Q: What surface of the target does the nanobody cover?

A: It covers a helix and neighbouring strands and loops of a non-specific serine/threonine protein kinase from Amphibalanus amphitrite, possibly a single domain. Structures and binding effects here are model predictions, so experiments might disagree.

Q: These are the sequences, numbered sequentially rather than by an antibody scheme.

Target: MAGLPDRLSAVPQKMLNVSATGATDPDQVLIDLQRELWSRGIVLKQKGYTLRGKVADPLGKAKMSFELEVCMIQSLNVVGIRRKRLEGDAWCYKRICEQVLRLAGQQTAV

Starting nanobody: QVQLQESGGGLVQAGGSLRLSCAASGNDISNYSMGWYRQAPGKEREFVAAIISSGITFYADSVKGRFTISRDNAKNTVYLQMNSLKPEDTAVYYCASDWSDYWGQGTQVTVSS

Here is the predicted structure of the unmutated complex.
């Protein structure tokens, strides 16, 4: 979204659309998210700590677009991932979110 | 809107090298992420390499140590240097960018044994 600051945001605690990782380095989480999603065929646009991506079905039709924001969760002193569906299918968005959260929990190993 | 132009494909013997180019026009690539995917006949398109806007690079396991992605901001071009080529590297190679939904026709790489 235009006008968002490029710097690292913080939230006081995790929320419905903000999930905790096991990581403490937000820059590394940002890198690992990009590595995983690019490898899955999802090209990402980065602005600061925000990634925007699109998912297409096997026929090439756009199904969904989304944003991920890397932030800090103050109550837990860990990196969090804020998730937002921009357009498209809620089921596709849910599946992407599940994959992202699973992979974010493994950031130091990958 | 940014346009991407792929070049550098061809026929090469196993063990040889090729350098693919993806020239961008319209915008300065230094602020964008770019990458390469490939597709062999009858197979799904697979990830090869990416260079994100910060300059960090990612590679598929099958090409690590043999392929190098790089960016020349002065020429507004991303390169894929492919060394130690194998017949299984035969595919159409596609350049991708975070500012374009466009997949071009790609560039054919054929590695003969």
């Amino acid at each position: 979204m235009a006008g968002l600051p490029d710097r690292l945001s913080a939230v006081p605690q995790k929320m419905l659309n903000v999930s905790a990782t096991g990581a403490t380095d937000p820059d590394q989480v940002l890198i690992d998210l990009q590595r995983e999603l690019w490898s899955r065929g999802i090209v990402l646009k980065q602005k600061g700590y925000t990634l925007r991506g699109k998912v297409a079905d096997p026929l090439g039709k756009a199904k969904m677009s989304f944003e991920l924001e890397v932030c800090m969760i103050q109550s837990l002193n860990v990196v969090g991932i804020r998730r937002k569906r921009l357009e498209g299918d809620a089921w596709c968005y849910k599946r992407i979110c599940e994959q992202v959260l699973r992979l974010a929990g493994q950031q130091t190993a990958v | 809107q940014v346009q991407l132009q792929e070049s550098g494909g061809g026929l090469v013997q196993a063990g040889g090298s090729l350098r693919l180019s993806c020239a961008a026009s319209g915008n300065d690539i230094s602020n964008y992420s770019m990458g390469w995917y490939r597709q062999a006949p009858g197979k799904e398109r697979e990830f090869v390499a990416a260079i994100i806007s910060s300059g960090i690079t990612f590679y598929a396991d099958s090409v690590k140590g043999r392929f190098t992605i790089s960016r020349d901001n002065a020429k507004n071009t991303v390169y894929l240097q492919m060394n130690s080529l194998k017949p299984e590297d035969t595919a159409v190679y596609y350049c991708a960018s975070d500012w374009s939904d466009y997949w071009g026709q790609g560039t054919q790489v054929t590695v003969s044994s």

How do they meet?

A: Nanobody Ser33, Tyr37, Phe47 and Ala50 surround target Trp38. CDR2 lies along the helix, and CDR3 reaches target Lys45 and Lys54. Each variant mutates the template, the best nanobody so far, and is compared with it.

Q: What happens with Ile56Ser and Phe58Leu in CDR2?

A: The variant ranks far lower and has no reliable pose. Ile56 and Phe58 both cover target Ile31, and the ring also reaches Gln34 and Arg35. Smaller side chains probably leave this helix face poorly covered.

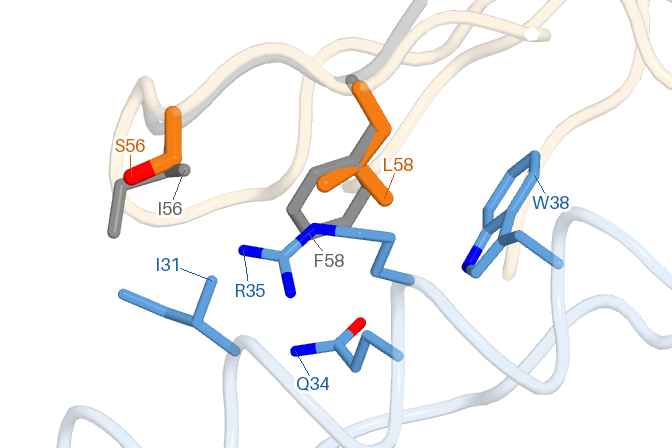
Phe58Leu and Ile56Ser near target Ile31, Gln34 and Arg35, with old side chains gray, new ones orange and target residues blue. Dashes in these pictures mark polar contacts in a single prediction; a bond that most other predictions lack is treated as absent in the text.

Q: And Ser33Asp in CDR1 with Asp101Glu in CDR3?

A: Computed binding goes down, and the placement becomes uncertain. Ser33 rests against target Trp38, where a charge may be unwelcome. Lengthening Asp101 could also disturb its salt bridge to target Lys54.

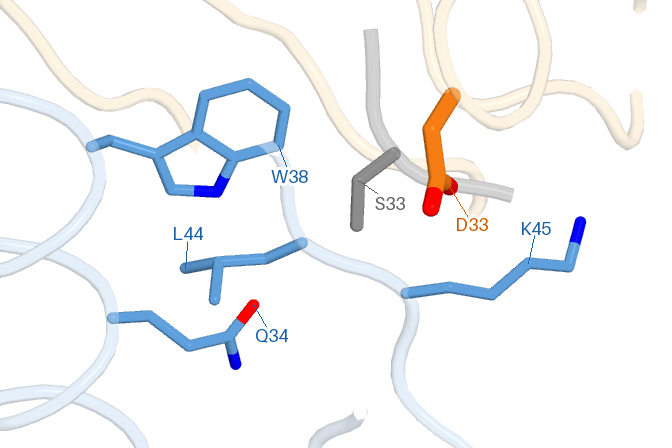
Ser33Asp near target Gln34 and Trp38.

Q: What about Ala50Pro and Phe58Thr in CDR2?

A: They underperform badly in silico, with no dependable pose. Proline may distort the strand that holds Ala50 against target Trp38, while threonine gives up the ring lying on the helix.

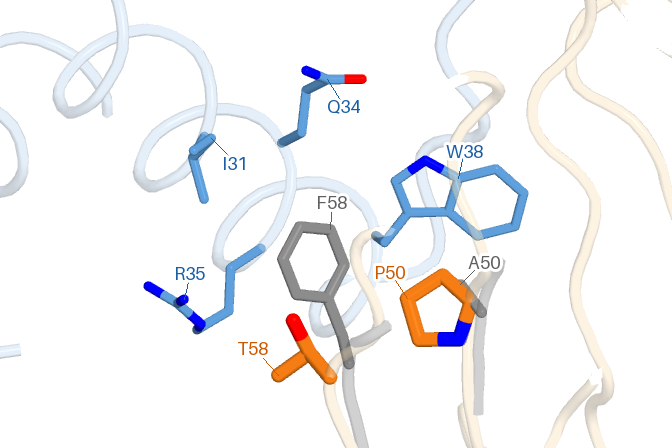
Phe58Thr and Ala50Pro, overlaid on the template's pose, near target Ile31, Arg35 and Trp38.

Q: How do Ser33Tyr and CDR3's Ser97Glu fare?

A: Far lower in rank, and without a settled pose. Ser33 contacts target Trp38, and Ser97 grazes target Val43. There may be too little room for larger replacements.

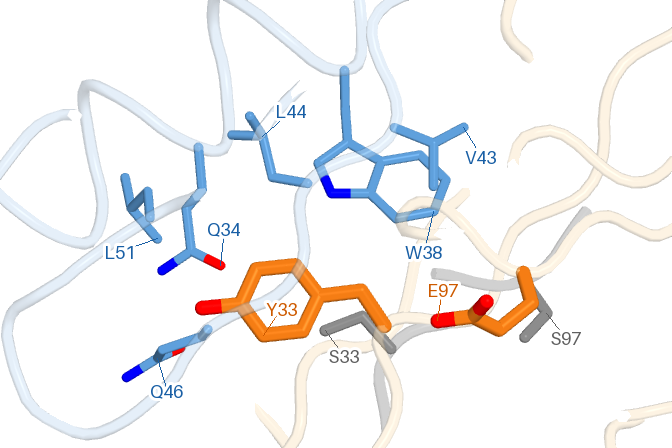
Ser33Tyr and Ser97Glu, overlaid on the template's pose, near target Trp38 and Val43.

Q: What of Gly35Gln in CDR1 with Asp98Glu in CDR3?

A: Computed binding goes down sharply, and no clear pose emerges. Gly35 just brushes target Trp38, so glutamine may take space the indole needs. Asp98 lies against target Lys45, and glutamate preserves its charge.

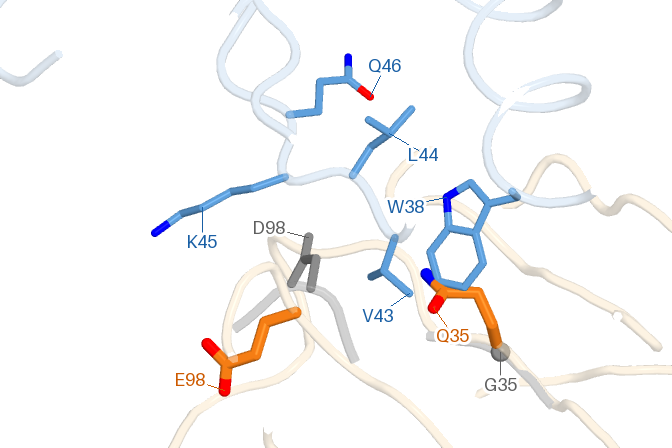
Asp98Glu and Gly35Gln, overlaid on the template's pose, near target Trp38 and Lys45.

Q: And Asp98Glu with Asp101Phe?

A: This variant outperforms the template in silico and replaces it. Glu98 stays against target Lys45. Phe101 trades the salt bridge for contact with target Lys54, Val55, Ala56 and Ala62, plausibly burying more nonpolar surface. Since Glu98 is tolerated here, Gly35Gln is the likelier cause of the previous drop.

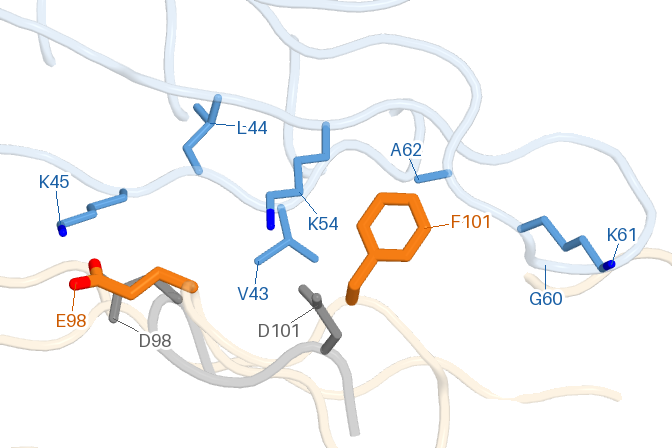
Asp101Phe and Asp98Glu near target Lys45, Lys54 and Ala62.

Q: What do Glu98Pro and Tyr102Gly do to CDR3?

A: The variant ranks much lower and cannot be placed reliably. Proline removes the acid beside target Lys45 and constrains the backbone. Tyr102 has no consistent target contact, but glycine there might loosen the loop.

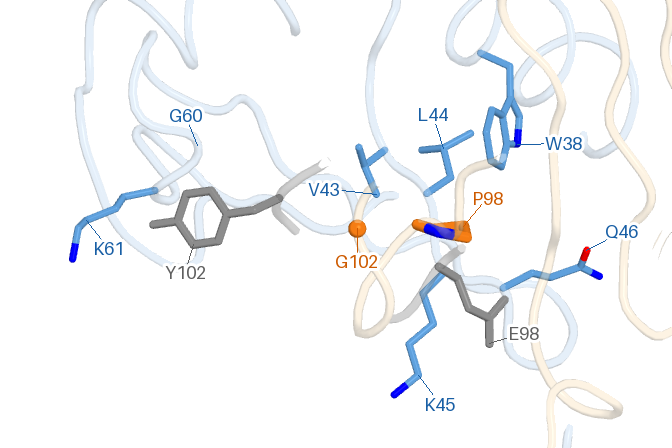
Glu98Pro and Tyr102Gly near target Lys45 and Gly60.

Q: How about CDR2's Ser53Gly with Phe101Leu?

A: Computed binding is essentially unchanged, so the template stays. Glycine loses a faint contact with target Gln46. Leu101 still meets target Lys54 and Ala62, exchanging Val55 and Ala56 for Gly60, so an aromatic ring seems unnecessary.

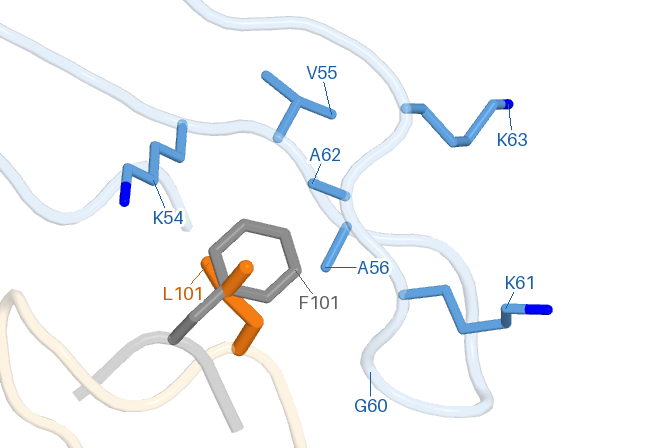
Phe101Leu near target Lys54, Gly60 and Ala62.

Q: And Ser53Thr with Trp99Asp in CDR3?

A: The pair ranks higher and becomes the template. Thr53 hydrogen-bonds to target Gln46, which serine only grazed. Asp99 loses tryptophan's contact with target Lys45 and gains no stable partner, though its charge may suit the nearby lysine. Either mutation could be responsible.

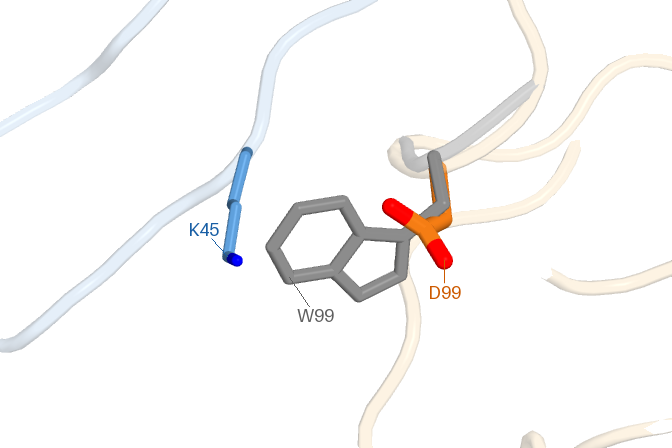
Trp99Asp near target Lys45.

Q: What comes of Gly35Leu and CDR3's Ala96Ser?

A: Computed binding goes down steeply, leaving the pose unresolved. Gly35 and Ala96 both lightly touch target Trp38, and Ala96 also borders Val43. Leucine, like glutamine, may crowd the indole, while serine adds polarity to a nonpolar spot.

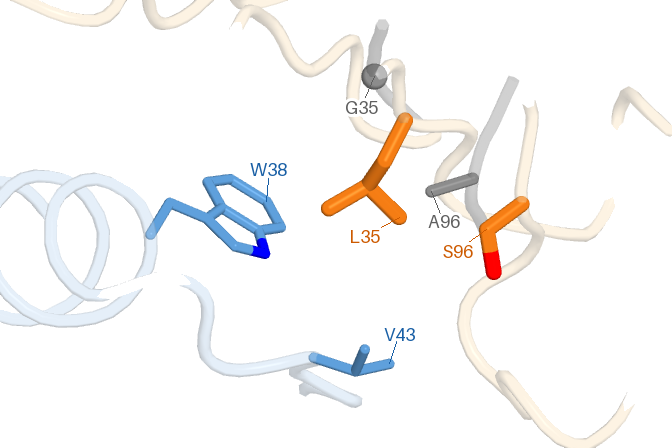
Gly35Leu and Ala96Ser near target Trp38 and Val43.

Q: What about Glu98Val with Tyr102Asn?

A: They underperform heavily in silico, with no trustworthy pose. Valine removes the charge next to target Lys45, and asparagine replaces a ring that now rests on target Gly60. Their effects cannot be separated.

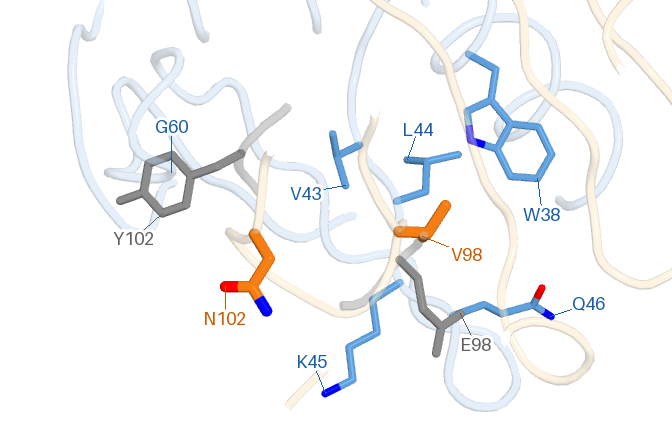
Glu98Val and Tyr102Asn near target Lys45 and Gly60.

Q: And Ser33Asn with Ser97Thr?

A: This variant ranks far lower, its position uncertain. Both mutations add only modest bulk, beside target Trp38 and Val43 respectively, which again suggests a tight fit at one site or both.

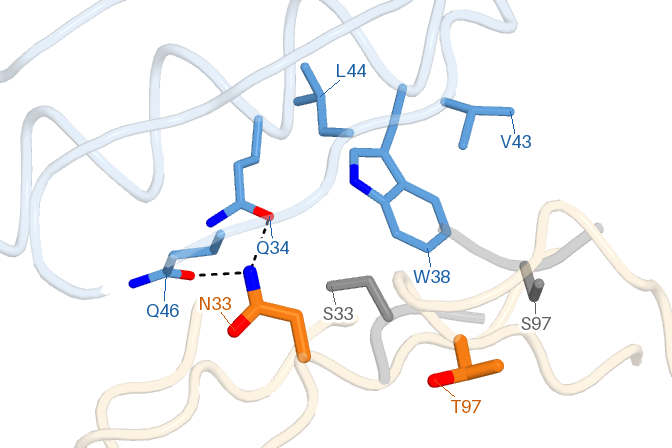
Ser33Asn and Ser97Thr near target Trp38 and Val43.

Q: How does Ile56Ser do alongside Phe101Glu?

A: Computed binding goes down a long way. Ser56 only skims target Ile31. Glu101 loses phenylalanine's contacts along target Lys54 to Ala56 and at Ala62, and nanobody Tyr102 leaves target Gly60. Weaker packing at both sites is a plausible cause.

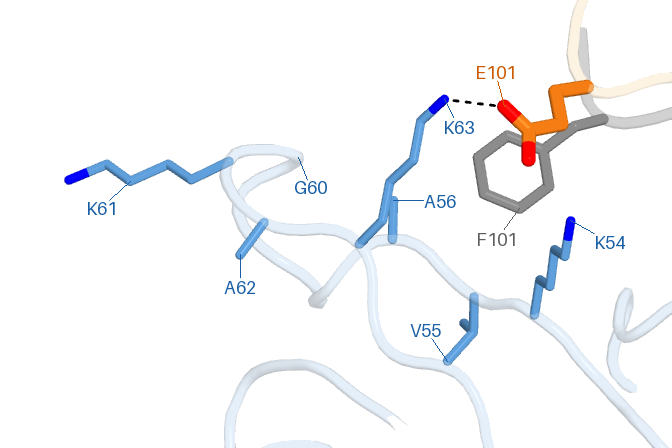
Phe101Glu near target Lys54, Ala56 and Ala62.

Q: What about CDR2's Ile52Gly with Glu98Tyr?

A: It ranks much lower and finds no convincing pose. Glycine removes the side chain lying on target Gln34, and tyrosine puts a bulky neutral ring beside target Lys45. Either might unseat the nanobody.

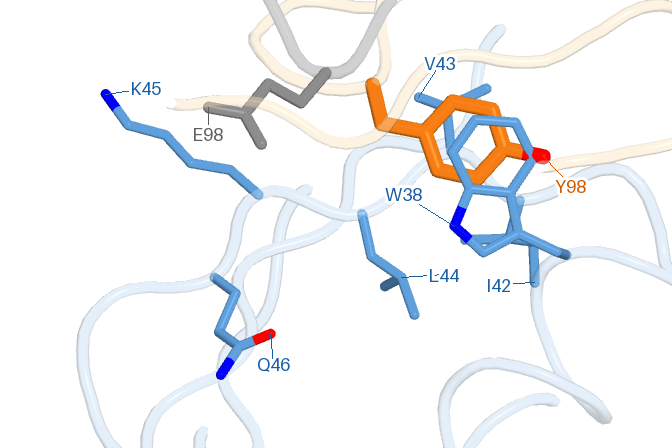
Glu98Tyr, overlaid on the template's pose, near target Val43 and Lys45.

Q: And Met34Trp in CDR1 with Glu98Ser?

A: The variant ranks about level, and the template stays. Trp34, like methionine, scarcely touches target Trp38. Ser98 keeps contact with target Lys45, so an acid is apparently optional. Thr53's bond to target Gln46 and Tyr102's contact with target Gly60 disappear without evident cost.

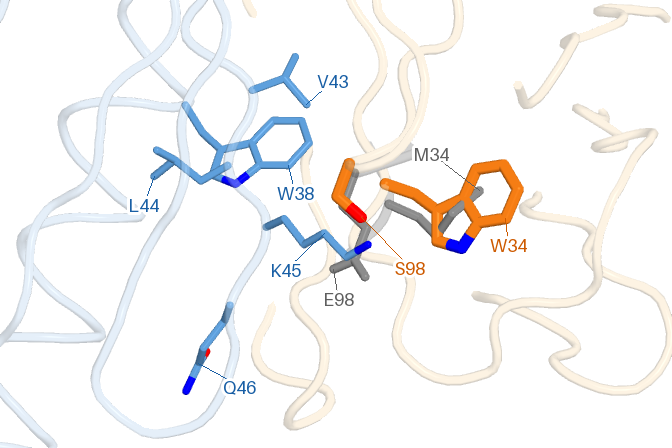
Glu98Ser and Met34Trp near target Trp38 and Lys45.

Q: What if Met34Trp accompanies Ile56Val?

A: Computed binding holds roughly steady, and neither mutation is kept. Trp34 remains marginal to target Trp38. Val56 still covers target Ile31, suggesting that a shorter hydrophobic side chain suffices.

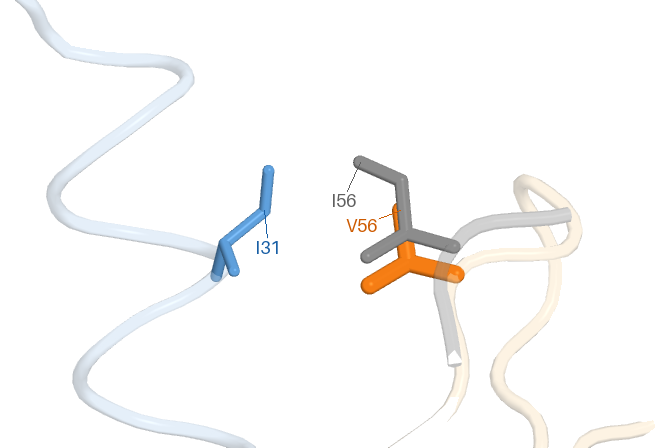
Ile56Val near target Ile31.

Q: And Tyr32Asp in CDR1 with Phe101Gln?

A: This variant outperforms the template in silico and takes its place. Tyr32 has no regular target contact, whereas Asp32 forms a salt bridge with target Lys45. Gln101 exchanges phenylalanine's packing for a backbone-to-backbone hydrogen bond with target Lys61. Nanobody Ala96 settles against target Trp38 and Val43, Glu98 also reaches Val43, and Tyr102 leaves target Gly60. The new charge pair and an apparently reseated CDR3 may both help.

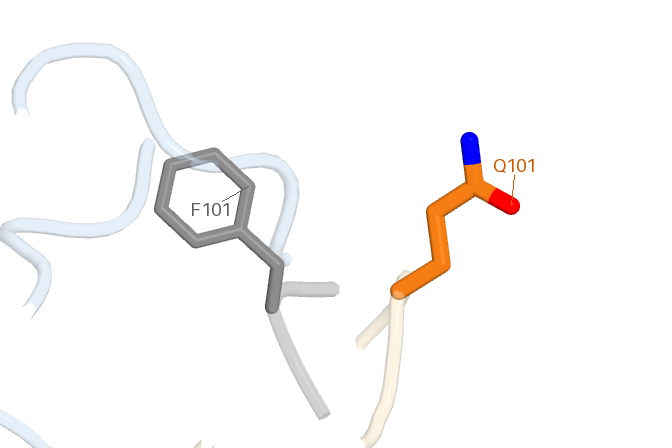
Phe101Gln, with the previous nanobody overlaid on the new pose and no target residue close enough to draw.

Q: Which design is best overall?

A: That variant, which ranks far higher than the start and has a confidently predicted interface. It carries Tyr32Asp, Ser53Thr, Asp98Glu, Trp99Asp and Asp101Gln.

Final nanobody: QVQLQESGGGLVQAGGSLRLSCAASGNDISNDSMGWYRQAPGKEREFVAAIITSGITFYADSVKGRFTISRDNAKNTVYLQMNSLKPEDTAVYYCASEDSQYWGQGTQVTVSS

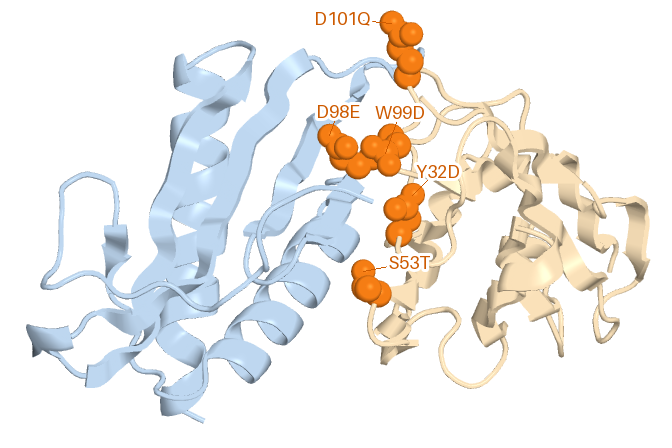
The final complex, with the target pale blue, the nanobody pale orange and side chains that differ from the start as orange spheres.

Q: What does this target want from a binder?

A: The predictions favor a snug, largely nonpolar cradle for target Trp38, made from nanobody Tyr37, Phe47, Ala50 and Ala96, with Tyr37 also hydrogen-bonding to its backbone. Along the helix, they favor hydrophobic side chains on target Ile31, Gln34 and Arg35: Ile52, Phe58, and isoleucine or valine at 56.

Around target Lys45 they favor acids. In the final model, nanobody Asp32 and Asp99 form salt bridges with it and Glu98 lies alongside, though serine at 98 is tolerated in an earlier template.

Nanobody position 101 accepts neutral phenylalanine, leucine or glutamine. Backbone hydrogen bonds help hold this end of the final interface, joining nanobody Ser100, Gln101 and Trp103 to the target stretch from Lys54 to Lys61, while the rings of Tyr102 and Trp103 cover target Leu59.

The predictions argue against enlarging nanobody Ser33, Gly35 or Ser97, shrinking Ile52, Phe58 or Tyr102, and placing serine at 56, glutamate at 101 or proline at 50 or 98. Each warning is an inference, because every variant changes two positions together.